Interviewer: What is the target, and where does the binder sit?

Designer: It is a bacterial UTP--glucose-1-phosphate uridylyltransferase, the enzyme that makes UDP-glucose. The site is a largely hydrophobic surface formed by a helix, a neighboring strand and their loops. All structures and binding effects here are computed, and none has been tested experimentally.

Interviewer: The target sequence is: LVRSIKPSHVDCFYVRQPEALGLGHAVMCAEKLVGDNPFAVILADDLLYGTPPVMTQMIEVFDHYHSSVIGVEEIPAEETRSYGIVDGKEWEDSIIKMSGIVEKPEPSVAPSNLGVVGRYVLKPRIFEHLRALKPGAGGELQLTDAIQSLLADEQVLAYKYHGTRFDCGSKLGYLKATVEFA

The starting design, a 72-residue minibinder, is: HDSDRRRITVIVEIDEDGRATVEARAPDARVTIPISVIPKVLIFRIDPRNRIVRILAIDKDGNQHPYRIRLN

Folding the sequences together gives this model.
């Protein structure tokens, strides 16, 4: 799985962050690097395997619909407290037009069993919604809250990836994506 | 206009210790870099026209580590 090439053309900068702040803030930190362009987000401890790779699947959805794409999987209904949960209508096989997203709901009020996984393809309008948020419970900016807010402005799709999730720890993971932006 | 010649494939490998390497590959070039920290979040922007991959790695403490790969 590993491919090596000798030359490296890497600029490396040190940026200090005084404290850990959560996924919403991490995404906001990337605005300067991303600019007015689509971008991909990967939670490195969320190991997903698929053929083709999960991010490749999601980028293909993005290329077809030109909408932000949120990776999801079906979870046991009693586990919704552990996930962001998506509400929406399935358009096509595995693609859901989102109508809402709720962070860690109680099972009795969860809108579905579709739990968000750590893979996102986002359009840059998310940044204005992140800036408008107040921190959620625990003082963190939640990406799911920004996505909920974004739904008022533009379409967001959820995608039920084809693949498996592994336990953390001893598993090796990789991401392969083919990306072309005009 | 041939989109296949301008494609950049990004391959991320994360080992059992959480260490990541990123390979950017085009038909005529490959560059692999190690991510110098254990990432919690990786954010990618790919610019096929300019043959650049930008990466932001966020570690568990929230520190930001930007990288840029150029495929000449």
């Amino acid at each position: 799985l590993v491919r090596s090439i000798k030359p490296s053309h890497v600029d490396c900068f040190y940026v200090r962050q005084p404290e850990a702040l959560g996924l919403g803030h991490a995404v906001m930190c990337a605005e300067k690097l991303v600019g007015d362009n689509p971008f991909a987000v990967i939670l490195a401890d969320d190991l997903l395997y698929g053929t083709p790779p999960v991010m490749t699947q999601m980028i293909e959805v993005f290329d077809h619909y030109h909408s932000s794409v949120i990776g999801v999987e079906e979870i046991p209904a009693e586990e919704t407290r552990s996930y962001g949960i998506v509400d929406g209508k399935e358009w096509e096989d595995s693609i859901i037009k989102m109508s809402g997203i709720v962070e860690k709901p109680e099972p009795s009020v969860a809108p579905s069993n579709l739990g968000v996984v750590g893979r996102y393809v986002l359009k840059p309008r998310i940044f204005e919604h992140l800036r408008a948020l107040k921190p959620g419970a625990g003082g963190e900016l939640q990406l799911t809250d920004a996505i909920q807010s974004l739904l008022a402005d533009e379409q967001v799709l959820a995608y039920k990836y084809h693949g498996t999730r592994f336990d953390c720890g001893s598993k090796l993971g990789y991401l392969k994506a083919t990306v072309e932006f005009a | 206009h041939d989109s296949d010649r301008r494609r950049i494939t990004v391959i991320v490998e994360i080992d059992e210790d959480g260490r990541a390497t990123v390979e950017a590959r085009a038909p005529d070039a490959r560059v692999t870099i190690p991510i110098s920290v254990i990432p919690k979040v990786l954010i990618f922007r790919i610019d096929p026209r300019n043959r650049i991959v930008r990466i932001l790695a966020i570690d568990k403490d929230g520190n930001q580590h930007p990288y840029r790969i150029r495929l000449n």

How do they meet?

Designer: The binder's fourth strand pairs with the target's, making backbone hydrogen bonds from Lys40, Leu42 and Phe44 to target Ala44, Ile42 and Ala40, respectively. Binder Val41, Ile43, Leu56 and Ile58 cover the helix, while the first strand runs along the target's C-terminal segment.

Interviewer: Binder Arg30, in the third strand, has no stable contact with the target. What is the expected outcome of R30K?

Designer: Probably improved binding, and this variant becomes the working design. Lysine keeps the positive charge and makes no lasting contact either, so the interface doesn't explain the gain.

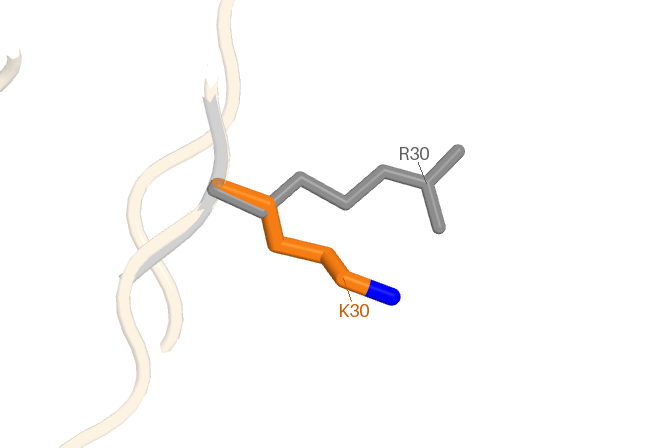
R30K is shown with the old binder laid onto the new pose, the old side chain gray and the new orange; target residues, blue in the close-ups, are too distant to appear. Throughout, dashed lines are the polar contacts of just the one model drawn; only those that persist from model to model count as bonds in the text.

Interviewer: Binder Ile14, in the first strand, rests against target Ala44. Does I14K weaken or strengthen the grip?

Designer: It is predicted to weaken it, so isoleucine stays. The pose shifts, and lysine hydrogen-bonds to the backbone of target Ala44, forms a salt bridge with Asp45 and leans on Leu175. Those polar bonds may not repay the loss of a compact hydrophobic fit.

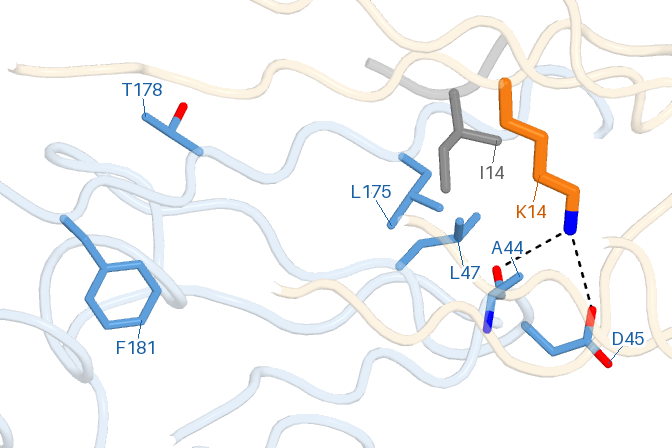
I14K is shown with target Ala44, Asp45 and Leu175.

Interviewer: In the working design, binder loop residue Arg7 has no persistent contact, and Glu16 grazes target Lys171. Should I expect R7A/E16G to boost binding?

Designer: No, expect a steep decline, and both are dropped. Ala7 only brushes target Glu180 and Phe181, and Gly16 brushes Leu172 and Gly173. Binder Val10 gains packing on target Val179, and binder Glu13 a hydrogen bond to Tyr174. Glycine may loosen its loop, but the two mutations' effects can't be separated.

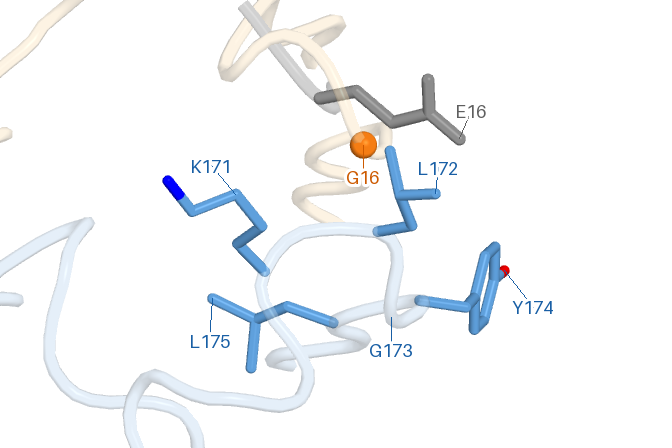
E16G is shown with target Lys171 through Leu175.

Interviewer: Binder Leu56, in the fifth strand, lies against target Cys29 and Ala30. After L56I, how well does it bind?

Designer: Probably far less well, so leucine remains. No reliable pose emerges. Isoleucine is the same size but branches nearer the backbone, which may fit poorly against this helix.

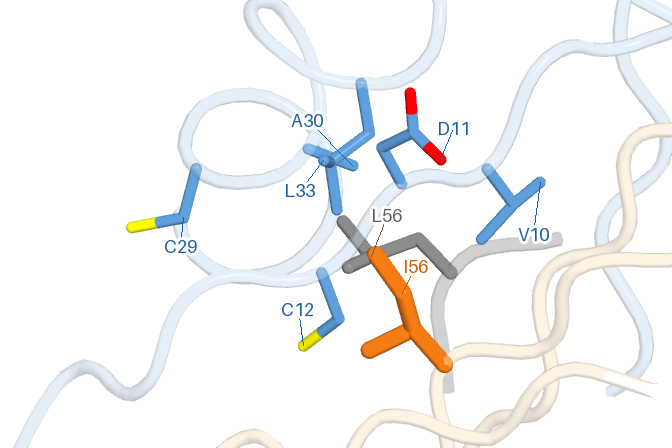
L56I is shown with target residues including Cys29, Ala30 and Leu33.

Interviewer: Binder Lys40 makes a backbone hydrogen bond to target Ala44. What outcome is expected from K40N?

Designer: Probably much diminished binding, and we keep lysine. The bond survives, but the pose moves. Asparagine generally suits strands less well, and it gives up a positive charge near target Asp45; either could matter.

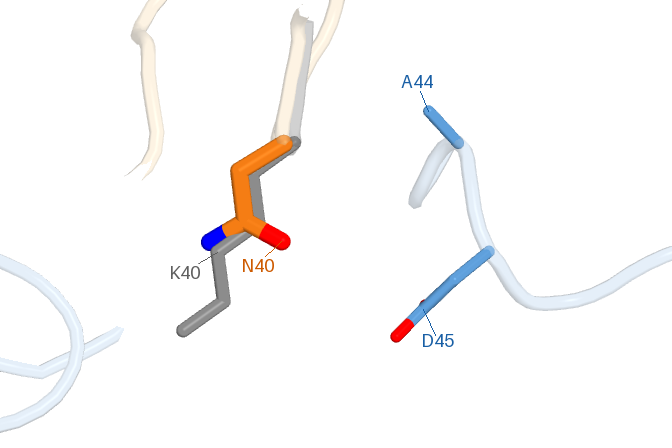
K40N is shown with target Ala44 and Asp45.

Interviewer: Binder Val10 and Ile11, in the first strand, hold no consistent contacts in the working design. Does V10R/I11M loosen or tighten the grip?

Designer: It is predicted to tighten it, and both join the working design. Arg10 lies against target Phe181 and Met11 against Thr178. The pose adjusts, and binder Ile46 gains a backbone hydrogen bond to target Pro38 and packing on Pro38 and Phe39. Longer side chains may reach the target's tail more easily, though neither mutation can be credited alone.

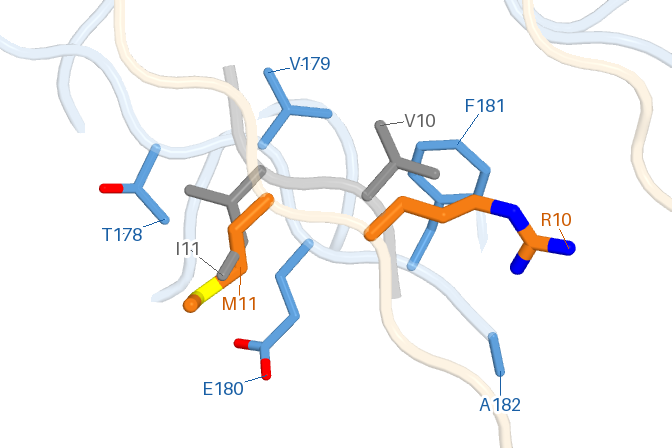
V10R/I11M is shown with target Thr178 through Ala182.

Interviewer: Back to binder Leu56, on target Cys29 and Ala30. Should I expect a boost from L56Y?

Designer: No, a large decline is likely, and leucine stays. Again there is no trustworthy pose. The bulky ring may crowd the helix; together with the isoleucine result, this suggests that leucine's particular shape matters.

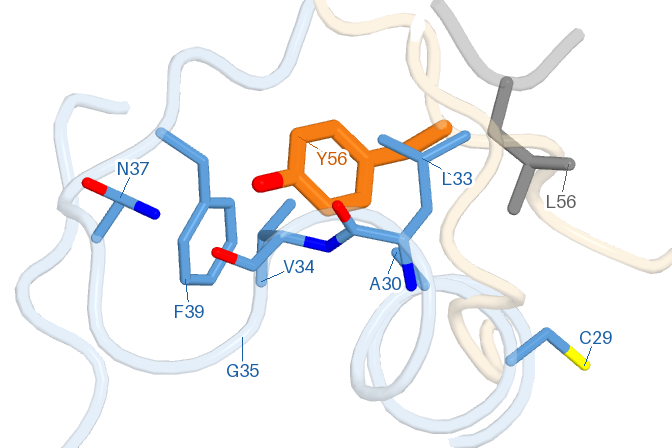
L56Y, laid onto the earlier design's pose, is shown with target residues including Cys29, Ala30 and Leu33.

Interviewer: Binder Gln64, in the sixth strand, touches target Cys29. How well does it bind after Q64E?

Designer: Probably much less well, so glutamine is retained. Glutamate still touches Cys29, but the binder shifts. Its Arg7, Thr9 and Arg10 gain contacts with the target's tail, while its Glu16 leaves target Tyr174 and its Pro39 leaves Ala44. A charge may be costly to shield from water against this helix.

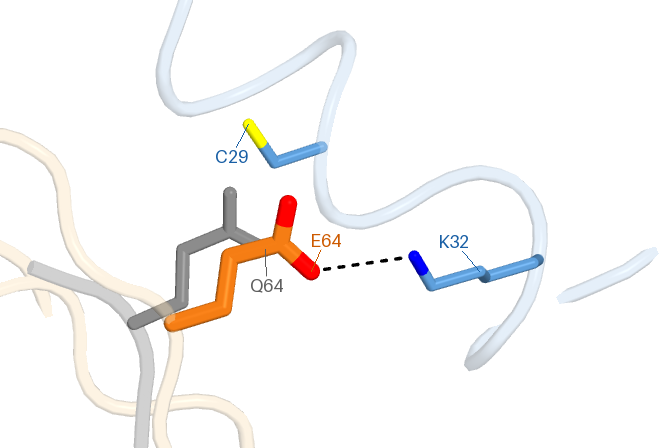
Q64E is shown with target Cys29 and Lys32.

Interviewer: Binder Ile46, in a loop, bonds to the backbone of target Pro38 and nestles against Pro38, Phe39, Ile59 and Phe181. What is the expected outcome of I46V?

Designer: Probably sharply diminished binding, and it isn't kept. Valine holds no stable contact, and the pose changes, although binder Lys40 gains a salt bridge to target Asp45. One carbon shorter, valine seems unable to span this hydrophobic patch.

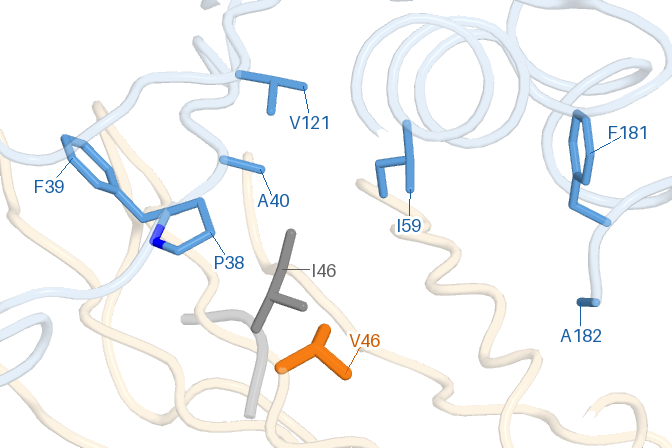
I46V is shown with target residues including Pro38, Phe39, Ile59 and Phe181.

Interviewer: Binder Phe44 bonds to the backbone of target Ala40 and sits against Ile42 and Phe181. Does F44I weaken or strengthen the hold?

Designer: It is predicted to weaken it greatly, so phenylalanine stays. The backbone bond persists, but the side-chain packing goes. In the shifted pose, binder Val41 and Ile43 gain helix contacts, while binder Ile46 loses target Pro38 and binder Glu16 loses Tyr174. The broad ring may be needed to cover this surface.

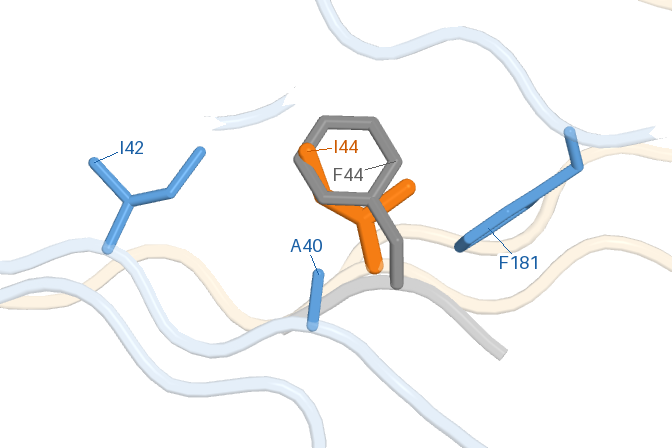
F44I is shown with target Ala40, Ile42 and Phe181.

Interviewer: Binder Ile55, in the fifth strand, just skims target Leu33. Should I expect I55S to help?

Designer: No, expect a severe decline, with no dependable pose, so isoleucine remains. So light a contact hardly explains that. Ile55 may support the binder's own fold, which small, polar serine would do poorly.

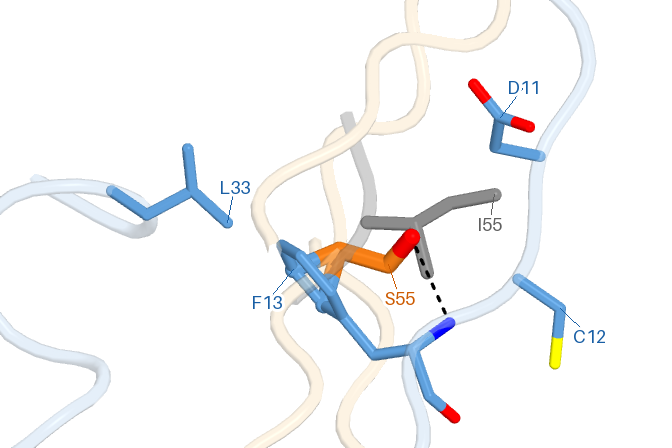
I55S is shown with target Asp11, Cys12, Phe13 and Leu33.

Interviewer: Return to binder Phe44, paired with target Ala40 and resting on Ile42 and Phe181. After F44L, how well does it bind?

Designer: Probably far less well, and phenylalanine is kept. Leucine retains only the backbone bond, the pose moves, and binder Ile46 lets go of target Pro38 and Phe39. Both aliphatic replacements lose the packing, which suggests that the ring also helps seat the nearby binder loop.

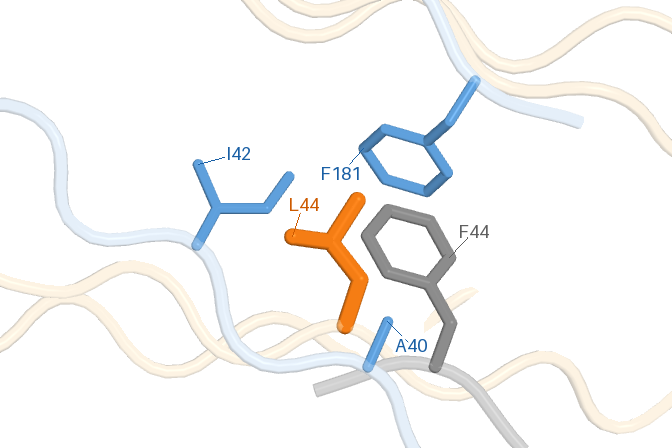
F44L is shown with target Ala40, Ile42 and Phe181.

Interviewer: Binder Lys60, in a loop, makes only glancing contact with target Ala20. What do you expect from K60W?

Designer: Probably improved binding, and it enters the working design. Tryptophan settles against target Asp45, and binder Ile46 adds contact with target Ala40. The large, rigid ring likely covers surface that flexible lysine leaves open.

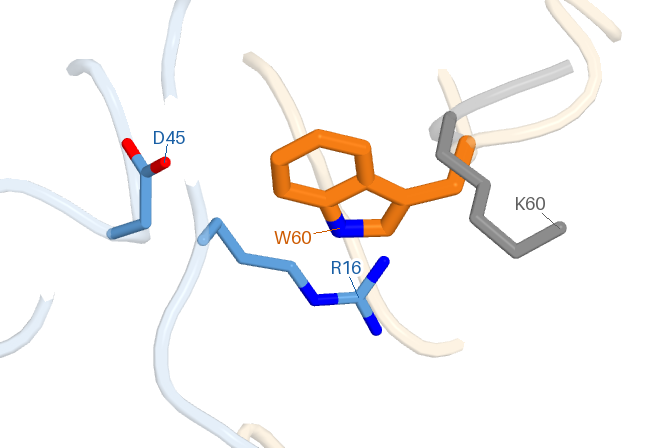
K60W is shown with target Arg16 and Asp45, the old binder laid onto the new pose.

Interviewer: Binder Ile14 still rests on target Ala44. Does I14V weaken or strengthen the grip?

Designer: It is predicted to weaken it considerably, so isoleucine stays. Valine only grazes target Ala44 and Leu175 through Ala177, though binder Ile43 picks up target Val27. With the lysine result, this suggests the position needs both hydrophobicity and enough reach.

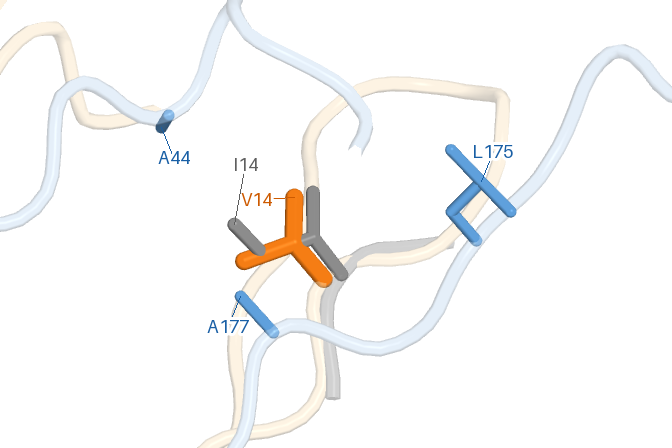
I14V is shown with target Ala44, Leu175 and Ala177, the old binder laid onto the new pose.

Interviewer: Binder Ile43 sits against target Ala30, Phe39 and Val41. Is a boost likely from I43M?

Designer: No, expect a decline, and isoleucine is retained. Methionine keeps target Ala30 and Val41 and reaches Ala26 and Val27, but loses Phe39, while binder Asp47 leaves target Asn37. Stiffer, strand-favoring isoleucine may fit better between helix and strand.

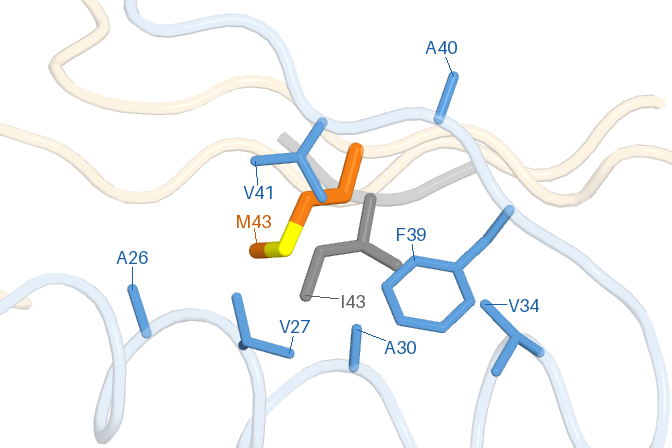
I43M is shown with target residues including Ala26, Val27, Ala30, Phe39 and Val41.

Interviewer: Binder Leu42 pairs through its backbone with target Ile42. How well does it bind after L42F?

Designer: Probably much less well, so leucine remains. Phenylalanine keeps the bond and reaches target Ala44, but the pose shifts and binder Pro39 loses that same alanine. The ring may displace its neighbor.

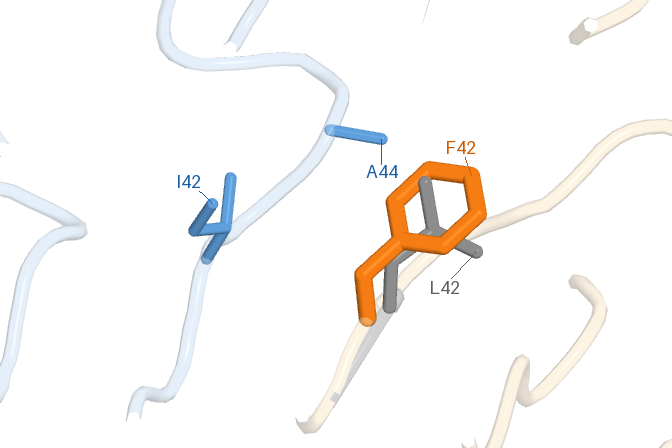
L42F is shown with target Ile42 and Ala44.

Interviewer: Binder Arg7 now forms a salt bridge with target Asp63, while Glu16 has no lasting contact. What is the expected outcome of R7L/E16D?

Designer: Probably diminished binding, and neither is kept. The pose moves, and neither new residue holds a contact. Losing the salt bridge is a plausible cause, but a contribution from E16D can't be excluded.

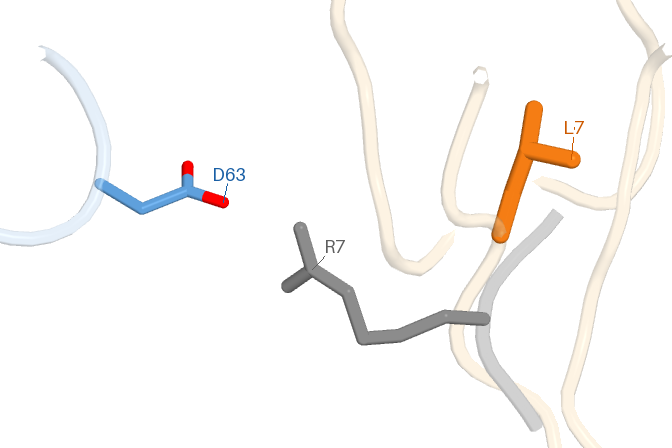
R7L is shown with target Asp63.

Interviewer: Which design is best overall?

Designer: The one carrying V10R/I11M/R30K/K60W. It is predicted to bind far better than the start, with a confidently modeled interface, although Arg10 and Met11 show no steady target contacts in that final model.

Its sequence is: HDSDRRRITRMVEIDEDGRATVEARAPDAKVTIPISVIPKVLIFRIDPRNRIVRILAIDWDGNQHPYRIRLN

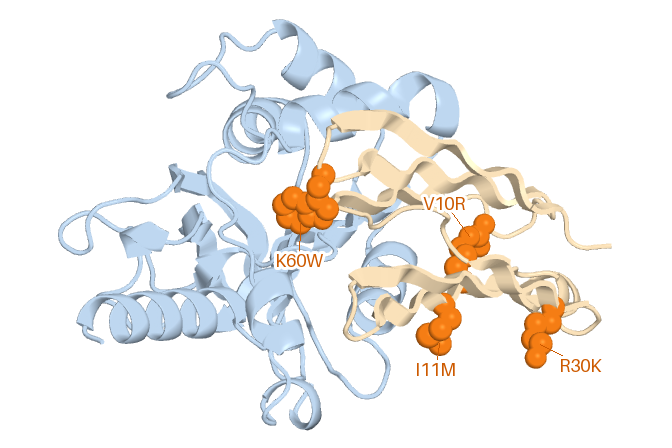
The final complex is shown with the target pale blue, the binder pale orange and the side chains that differ from the start as orange spheres.

Interviewer: What does this target want from a binder?

Designer: The predictions favor a strand, binder Lys40 through Phe44, paired with target Ala40 through Ala44 and surrounded by closely fitted hydrophobic side chains. On the binder, that means leucine at 42, an aromatic ring at 44, isoleucine at 14, 43 and 46, and leucine at 56 against the helix, which Val41 and Ile58 also cover. Around that core, they favor tryptophan at 60, neutral glutamine at 64, lysine at 40, isoleucine at 55 and, less certainly, arginine at 7 facing target Asp63.

They argue against shortening the isoleucines, putting rings at binder positions 42 or 56, and introducing charge at 14 or 64. Even a change of branching can carry a large predicted cost, and new contacts often fail to compensate when existing packing is disturbed.